# Minibinder design against a bacterial nucleotidyltransferase domain-containing protein

The target is a bacterial nucleotidyltransferase domain-containing protein.

Target sequence: MKIHGATKTELNKILKRVIDAYQPEKIILFGSYAYGKPDSDSDLDLLIIKKTSDRFIDRWINIRQIVSDPKRSIPFDPIVLTPEEIEERLAMGDQFVEEIIKKGEVLYAA

Starting binder sequence: EEEILARALELMSKDRGKATRELLLEYAQEKAGIDEEKFNSAVSRLSAKGVSFDYIIDLFIRFVNGEISLEEFLRQVQ

Predicted complex (target, then binder):
């Protein structure tokens, strides 16, 4: 993990809100902060794994509402997938999902 | 449904901003009947006055949900 200072503080706030309100199975950090070179414009990239029958877009909306914060300056745009969707994307050879699972950092596991 | 997921993942791997815009448009069309022209007009009023872009997106979602009026949304982003 390449997260320090104020960015770490904002990540911890997001994690607490998501864990408390959404109760996901797992949260994985990926992208620049996990295995790249983050800069001042880098997003916090989180894959949230949740067993749910909710539609993909409704999960995305819900997470954004849970973590909404007028004072947060760091961009945050979540991806919420079910365990079944993860397995399907991996079976299809989805390079993006594969990289997240292979190289991402697990921040929370229920 | 799976078509939306596959499209979003493809875009998120290449252009997160475009992914966000497409998801937001899809939601606005479905939830509030906002067509692409109205969506583009509303989004173009999102001035970058040092305000968190994430929060502006969250306000727009609240407007689409009917939680705040258009007037209230515009007041907060100006």
């Amino acid at each position: 993990m390449k997260i320090h200072g104020a960015t770490k503080t904002e990540l911890n706030k997001i994690l607490k809100r998501v864990i408390d309100a959404y109760q996901p199975e797992k949260i994985i950090l990926f992208g620049s902060y996990a295995y790249g070179k983050p800069d001042s414009d880098s997003d916090l990239d989180l894959l949230i794994i949740k067993k749910t029958s909710d539609r993909f877009i409704d999960r995305w909306i819900n997470i954004r509402q849970i973590v909404s914060d007028p004072k947060r300056s760091i961009p945050f745009d979540p991806i919420v997938l079910t365990p079944e969707e993860i397995e399907e994307r991996l079976a299809m050879g989805d390079q993006f999902v594969e990289e997240i699972i292979k190289k991402g950092e697990v921040l929370y596991a229920a | 449904e799976e078509e939306i997921l596959a499209r979003a993942l493809e875009l998120m791997s290449k252009d997160r901003g475009k992914a966000t815009r497409e998801l937001l448009l899809e939601y606005a069309q479905e939830k509030a009947g906002i067509d692409e022209e109205k969506f583009n007009s509303a989004v173009s009023r999102l001035s970058a006055k040092g305000v968190s872009f994430d929060y502006i997106i969250d306000l727009f979602i609240r407007f689409v949900n009917g939680e705040i009026s258009l007037e209230e949304f515009l007041r907060q982003v100006q």

All structures and outcomes here are computed predictions, untested by experiment.

## Aspartate in place of Glu2, leucine in place of Glu30, proline in place of Asp54

Binder Glu2 lies near target Glu88, and binder Glu30 pairs with target Arg55. Binder Asp54 forms salt bridges with target Arg64 and Arg72 and hydrogen-bonds to the Phe76 backbone. The replacements are predicted to destabilize the complex, so the starting design remains the baseline, the best design so far. Both positions lose their salt bridges, the likely cost, while Asp2 still faces a like charge.

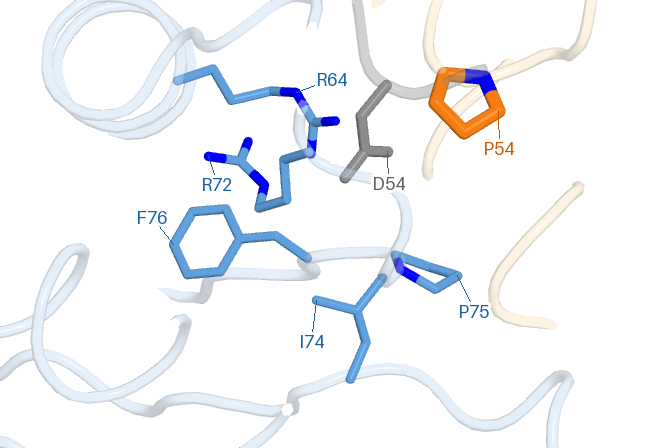
Proline (orange) in place of Asp54 (gray), with target residues including Arg64 and Arg72 (blue). Each close-up shows one of several predicted models, with close polar atoms joined by dashes; the text follows the consensus of the predictions, so the two can differ.

## Asparagine in place of Arg16, glutamine in place of Ile57

Binder Arg16 pairs with target Asp45 and touches Asp77, while binder Ile57 rests against target Arg64. This variant is predicted to be a much poorer binder than the baseline. Asn16 hydrogen-bonds to Asp45, and Gln57 still meets Arg64. Both offer less nonpolar surface, which may matter, but their effects cannot be separated.

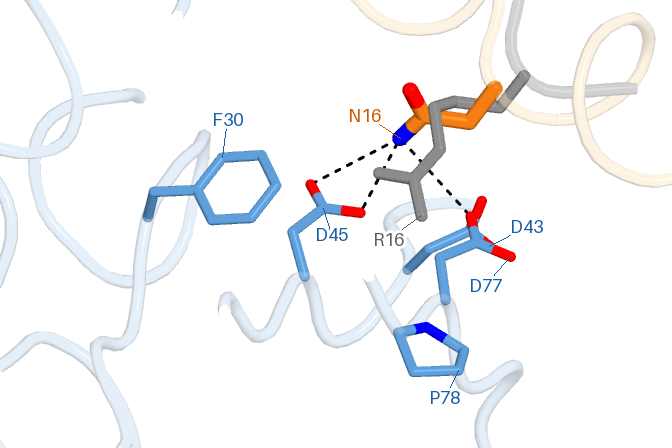
Asparagine in place of Arg16, with target Asp45 and Asp77.

## Aspartate in place of Leu23, tyrosine in place of Leu24

Both leucines, on binder helix 2, touch target Trp60, and Leu23 also reaches target Phe56 and Ile57. The main point is that the predicted interaction weakens sharply. No reliable bound arrangement emerges. A charge against this hydrophobic patch is a plausible cause, though the bulkier tyrosine may contribute.

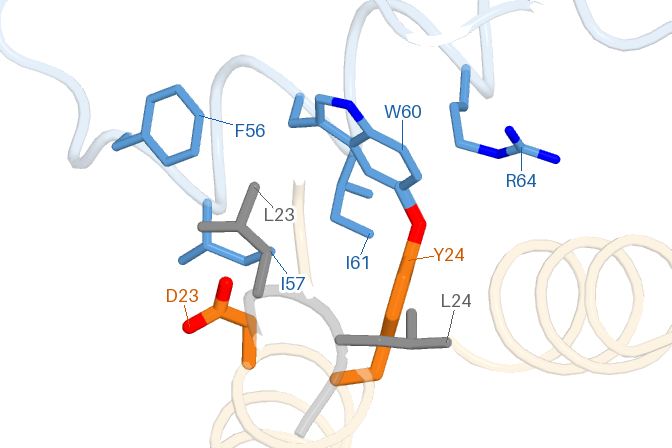
Aspartate and tyrosine in place of Leu23 and Leu24, with target Phe56, Ile57 and Trp60.

## Isoleucine in place of Leu5

Leu5, on binder helix 1, sits against target Phe56, Leu81 and Glu85. The replacement seems neutral for predicted binding and is not kept. Ile5 loses Leu81, but binder Leu9 picks it up, perhaps compensating.

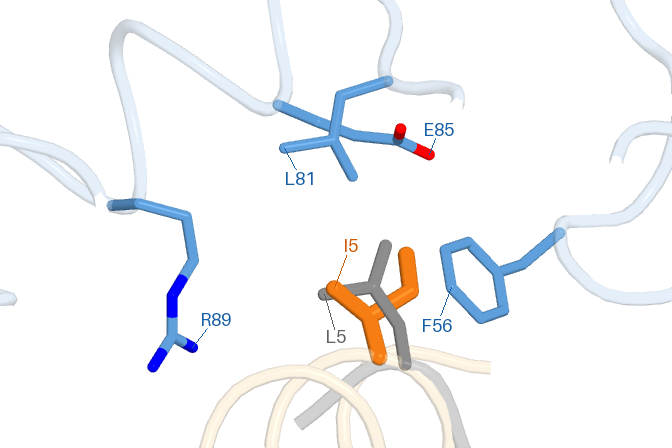
Isoleucine in place of Leu5, with target Phe56, Leu81 and Glu85.

## Glutamate in place of Asp54

Asp54, on binder helix 4, engages target Arg64, Arg72, Pro75 and the Phe76 backbone. Binding is expected to hold, and the baseline stays. Glu54 keeps only the Arg64 salt bridge and the Pro75 contact, suggesting that an acid reaching Arg64 may suffice.

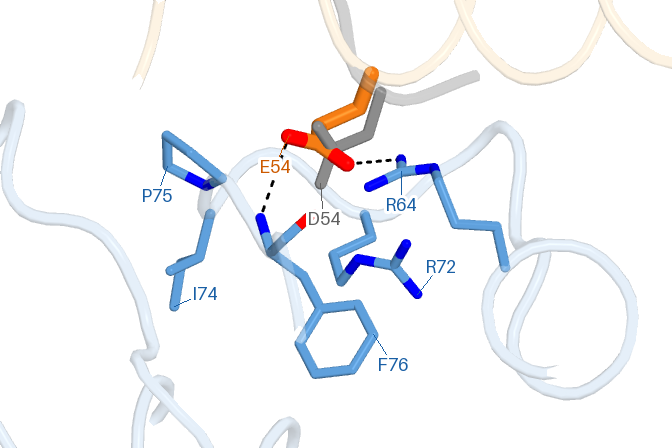
Glutamate in place of Asp54, with target Arg64, Arg72 and Pro75.

## Methionine in place of Arg16

Arg16, on binder helix 2, forms a salt bridge with target Asp45 and lies against Asp77. Methionine is predicted to leave the binder better able to bind, and this variant becomes the baseline. Met16 gives up the salt bridge, keeps Asp77 and gains target Phe30. A flexible nonpolar chain against that ring may be worth more than a charge pair that must shed water to form.

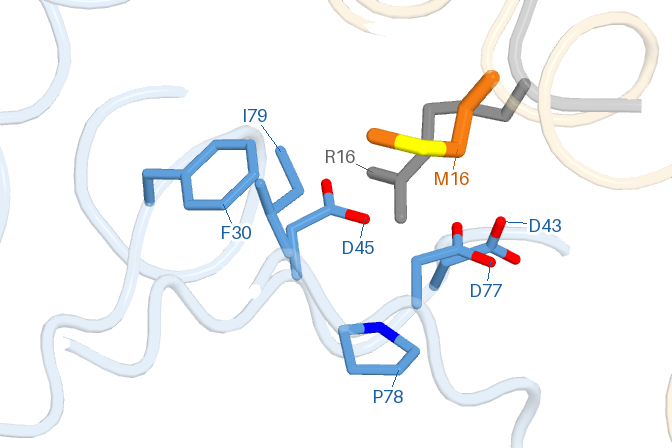
Methionine in place of Arg16, with target Phe30, Asp45 and Asp77.

## Alanine in place of Ser13

Ser13, on binder helix 1, touches target Phe96. The replacement strongly destabilizes the modelled complex and is set aside. Ala13 still touches Phe96, and the contacts do not explain the drop.

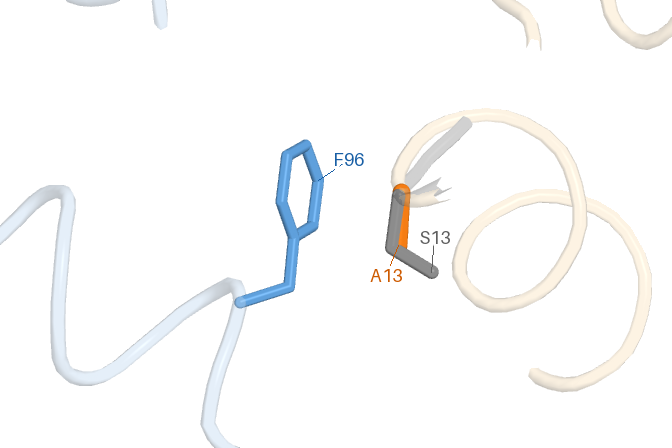
Alanine in place of Ser13, with target Phe96.

## Arginine in place of Glu1, aspartate in place of Leu5, isoleucine in place of Leu23

Binder Glu1 touches target Arg55, and both binder leucines contact target Phe56. The prediction is a far poorer binder than the baseline. Arg1 has no lasting contact, Asp5 loses target Leu81 and Glu85, and Ile23 loses Phe56. Lost packing and repulsion, between Arg1 and Arg55 or Asp5 and Glu85, could each contribute.

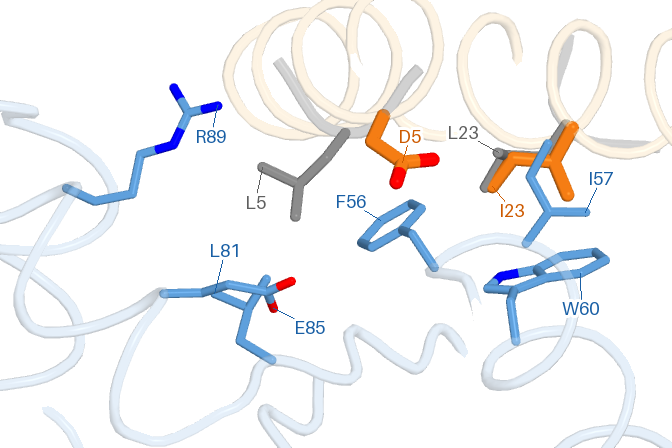
Isoleucine in place of Leu23 and aspartate in place of Leu5, with target Phe56, Leu81 and Glu85.

## Tyrosine in place of Asp58

Binder Asp58, on helix 4, hydrogen-bonds to target Ser68. Tyrosine leaves the predicted interaction essentially alone and is not adopted. It touches Ser68 without the hydrogen bond, so that bond appears dispensable.

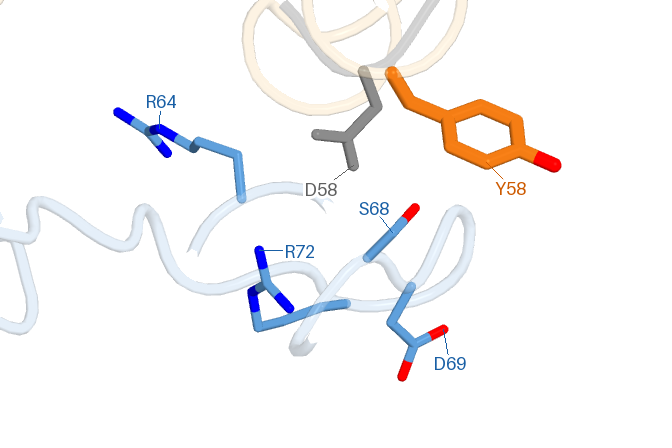
Tyrosine in place of binder Asp58, with target Arg64 and Ser68.

## Valine in place of Leu23

Binder Leu23 spans target Phe56, Ile57 and Trp60. Valine seems to hurt predicted binding badly. The shorter side chain keeps the latter two but loses Phe56, as isoleucine does, and binder Leu5 loses target Leu81. Leucine's reach probably matters, and so may its greater preference for a helix than either beta-branched residue.

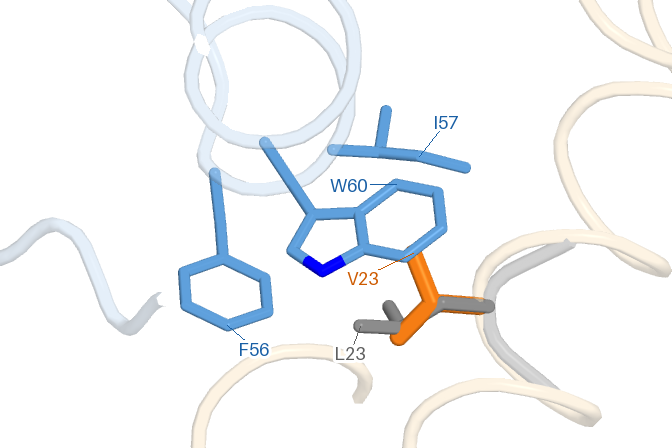
Valine in place of Leu23, with target Phe56, Ile57 and Trp60.

## Valine in place of Tyr27, tyrosines in place of Asp54 and Ile57

Binder Tyr27 touches target Ile61, while binder Asp54 and Ile57 both engage target Arg64. Binding is expected to fall steeply. The binder cannot be placed with confidence, so its new contacts are unknown. Removing the acid and crowding two rings near Arg64 are possible causes.

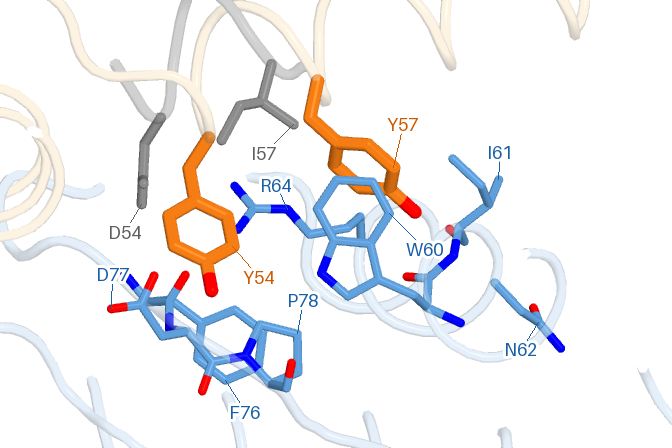
Tyrosines in place of binder Asp54 and Ile57, overlaid on the baseline pose, with target Trp60 and Arg64.

## Methionine in place of Leu5, arginine in place of Gly17

Binder Leu5 contacts target Phe56, Leu81 and Glu85, whereas Gly17, on binder helix 2, has no consistent partner. This variant is predicted to bind better, and both replacements enter the baseline. Met5 keeps the same partners, and Arg17 adds a salt bridge to target Asp43. That bridge is an attractive explanation, although neither replacement is tested alone.

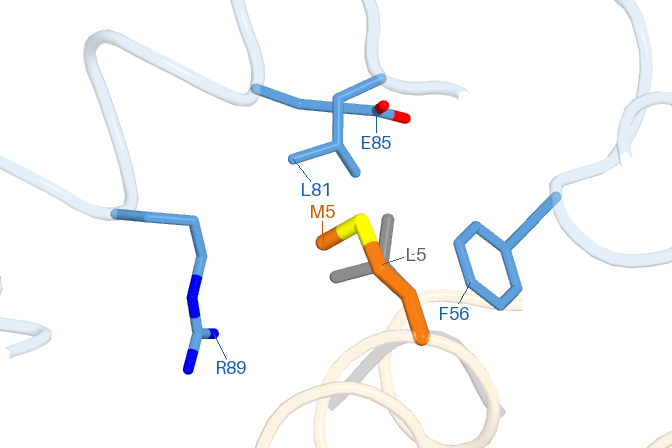
Methionine in place of Leu5, with target Phe56, Leu81 and Glu85.

## Isoleucine in place of Met16, leucine in place of Tyr27, tyrosine in place of Glu30

Binder Met16 touches target Phe30 and Asp77, binder Tyr27 meets target Ile61, and binder Glu30 pairs with target Arg55. Together the replacements greatly destabilize the predicted complex. Without a dependable pose, branching at position 16, the lost ring and the lost charge all remain candidate causes.

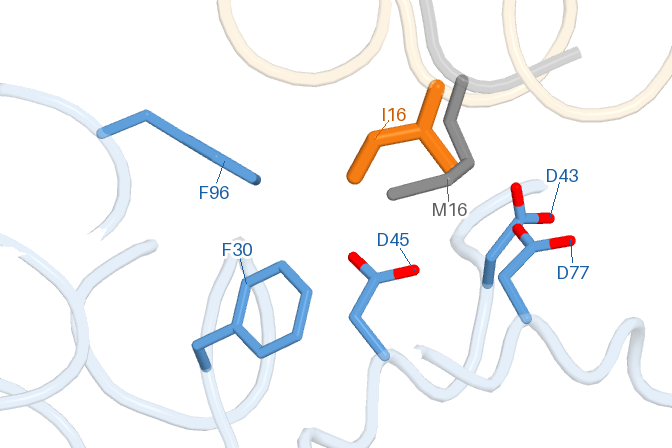
Isoleucine in place of Met16, with target Phe30 and Asp77.

## Asparagine in place of Arg17, aspartate in place of Ile61

Binder Arg17 pairs with target Asp43, and binder Ile61 nestles against target Ile61, Arg64 and Gln65. The variant is modelled as a much poorer binder. Asn17 only grazes Asp43. Asp61 pairs with Arg64, but binder Asp54 loses its salt bridges and its hydrogen bond to the target backbone. The new acid may compete for Arg64 while sacrificing hydrophobic contact.

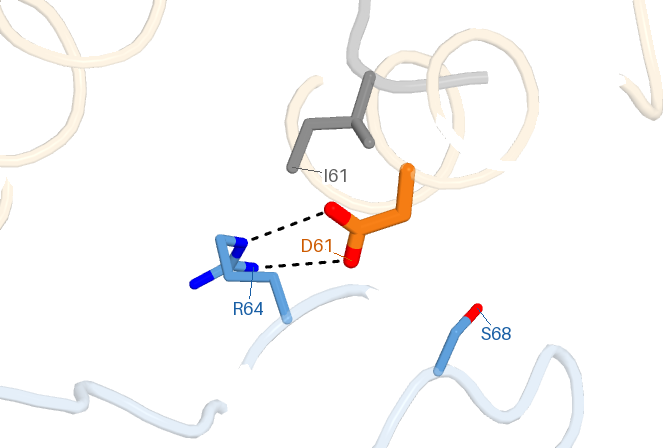
Aspartate in place of binder Ile61, with the baseline overlaid on the new pose beside target Arg64 and Ser68.

## Aspartate in place of Glu2, alanine in place of Met12, serine in place of Thr20

Binder Glu2 sits near target Glu88, binder Met12 touches target Ile79 and Phe96, and binder Thr20 meets target Trp60. The upshot is a stronger predicted interaction, and all three replacements join the baseline. Asp2 no longer approaches Glu88, Ala12 keeps Phe96, and Ser20 hydrogen-bonds to target Asp77. Binder Met16 now reaches Ile79. Less repulsion and more room for Met16 may help, but no single replacement can take the credit.

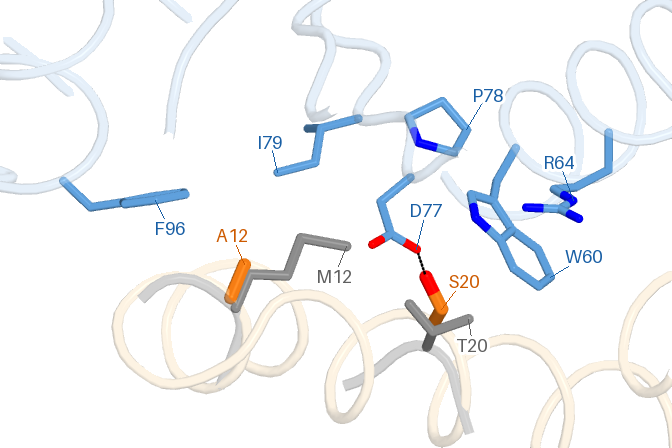
Alanine in place of Met12 and serine in place of Thr20, with target Trp60, Asp77, Ile79 and Phe96.

## Histidine in place of Phe53

Phe53, on binder helix 4, only brushes target Asp77. Histidine looks neutral for predicted binding and is not retained. It gains a hydrogen bond to Asp77, which may merely replace bonds to water.

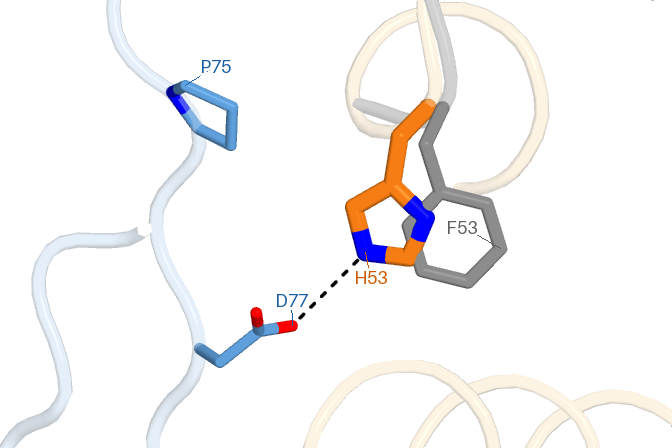
Histidine in place of Phe53, with target Pro75 and Asp77.

## Alanine in place of Glu10, arginine in place of Met16

Binder Glu10 has no regular target contact, while binder Met16 lies against target Phe30, Asp45, Asp77 and Ile79. Binding is expected to fall, so the baseline stands. Ala10 stays clear of the target, and Arg16 forms salt bridges with both aspartates while still touching Phe30 and Ile79. Burying its charge may cost more than those bridges return, consistent with the earlier preference for methionine, though Ala10 could contribute.

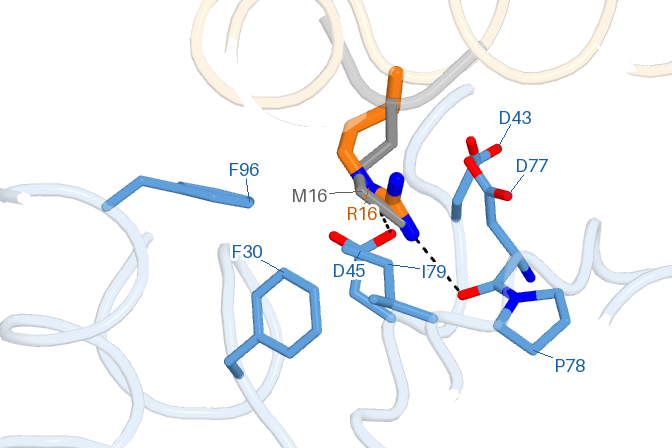
Arginine in place of Met16, with target Phe30, Asp45, Asp77 and Ile79.

## Alanine in place of Ser13, beside Ala12

Binder Ser13 still touches target Phe96 in this baseline. Alanine is predicted to leave the binder about as able to bind, and serine stays. The Phe96 contact persists. The contrast with the earlier large loss may reflect intervening replacements, such as neighboring Ala12, but the contacts do not settle this.

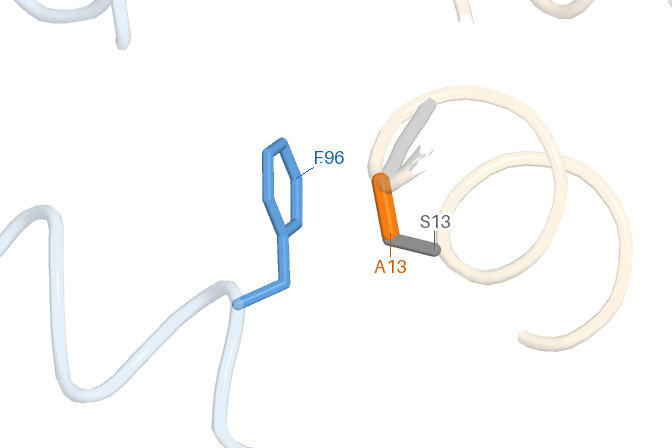
Alanine in place of Ser13, with target Phe96.

## Alanines in place of Ser13 and Val64

Binder Ser13 meets target Phe96, and Val64, on binder helix 4, has no sustained target contact. The predicted stability of the complex is essentially unchanged, and neither replacement is kept. Ala13 retains Phe96 and Ala64 gains no partner, so both apparently fit this baseline.

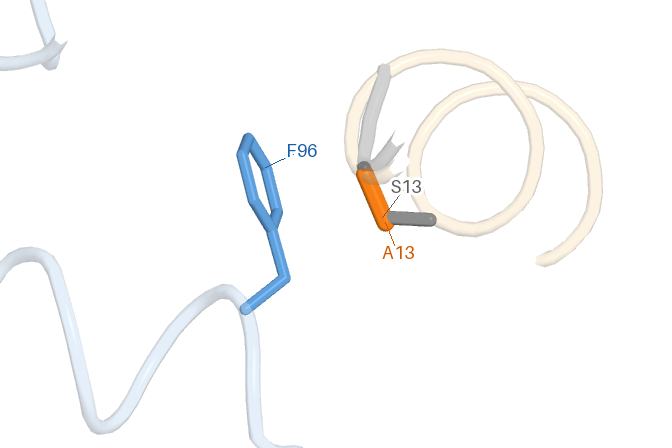
Alanine in place of Ser13 in the double variant, with target Phe96.

## The resulting design and what the predictions favor

The best design carries aspartate in place of Glu2, methionine in place of Leu5, alanine in place of Met12, methionine in place of Arg16, arginine in place of Gly17 and serine in place of Thr20. It is predicted to bind far better than the start, with a confidently modelled interface.

Final sequence: EDEIMARALELASKDMRKASRELLLEYAQEKAGIDEEKFNSAVSRLSAKGVSFDYIIDLFIRFVNGEISLEEFLRQVQ

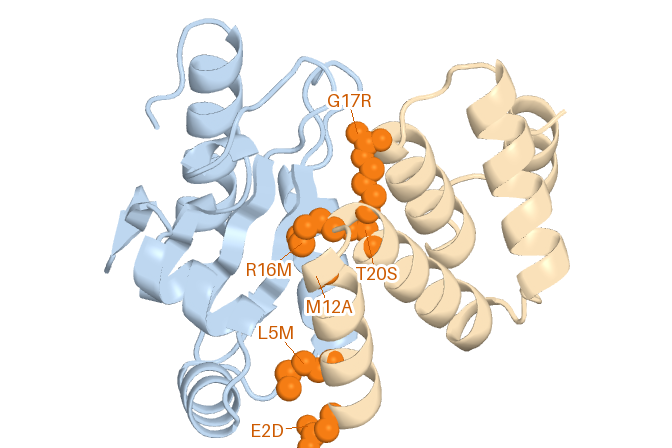
The final complex, with the target pale blue, the binder pale orange and side chains that differ from the start as orange spheres.

The predictions favor hydrophobic cover over target Phe56, Ile57 and Trp60, above all from leucine at binder position 23. Binder position 5 suits a nonpolar chain, and binder Leu9 extends the packing toward target Ile79 and Phe96. At binder position 16, methionine against target Phe30 is preferred to arginine despite the nearby acids. Small residues at binder positions 12 and 20, and arginine at 17 facing target Asp43, are favored within the combinations tried.

On binder helix 4, the predictions favor either acid at position 54 to pair with target Arg64, supported by the binder's Ile57 and Ile61. Those isoleucines, like binder Tyr27 and Glu30, are worth keeping, though they change only alongside other residues.

The predictions argue against beta-branched residues at binder position 23 and, on evidence from combined replacements, against acids at 5, 23 or 61 and removal of the acid at 54. Alanine at position 13 needs checking in each new background. An added salt bridge or hydrogen bond does not by itself ensure stronger predicted binding.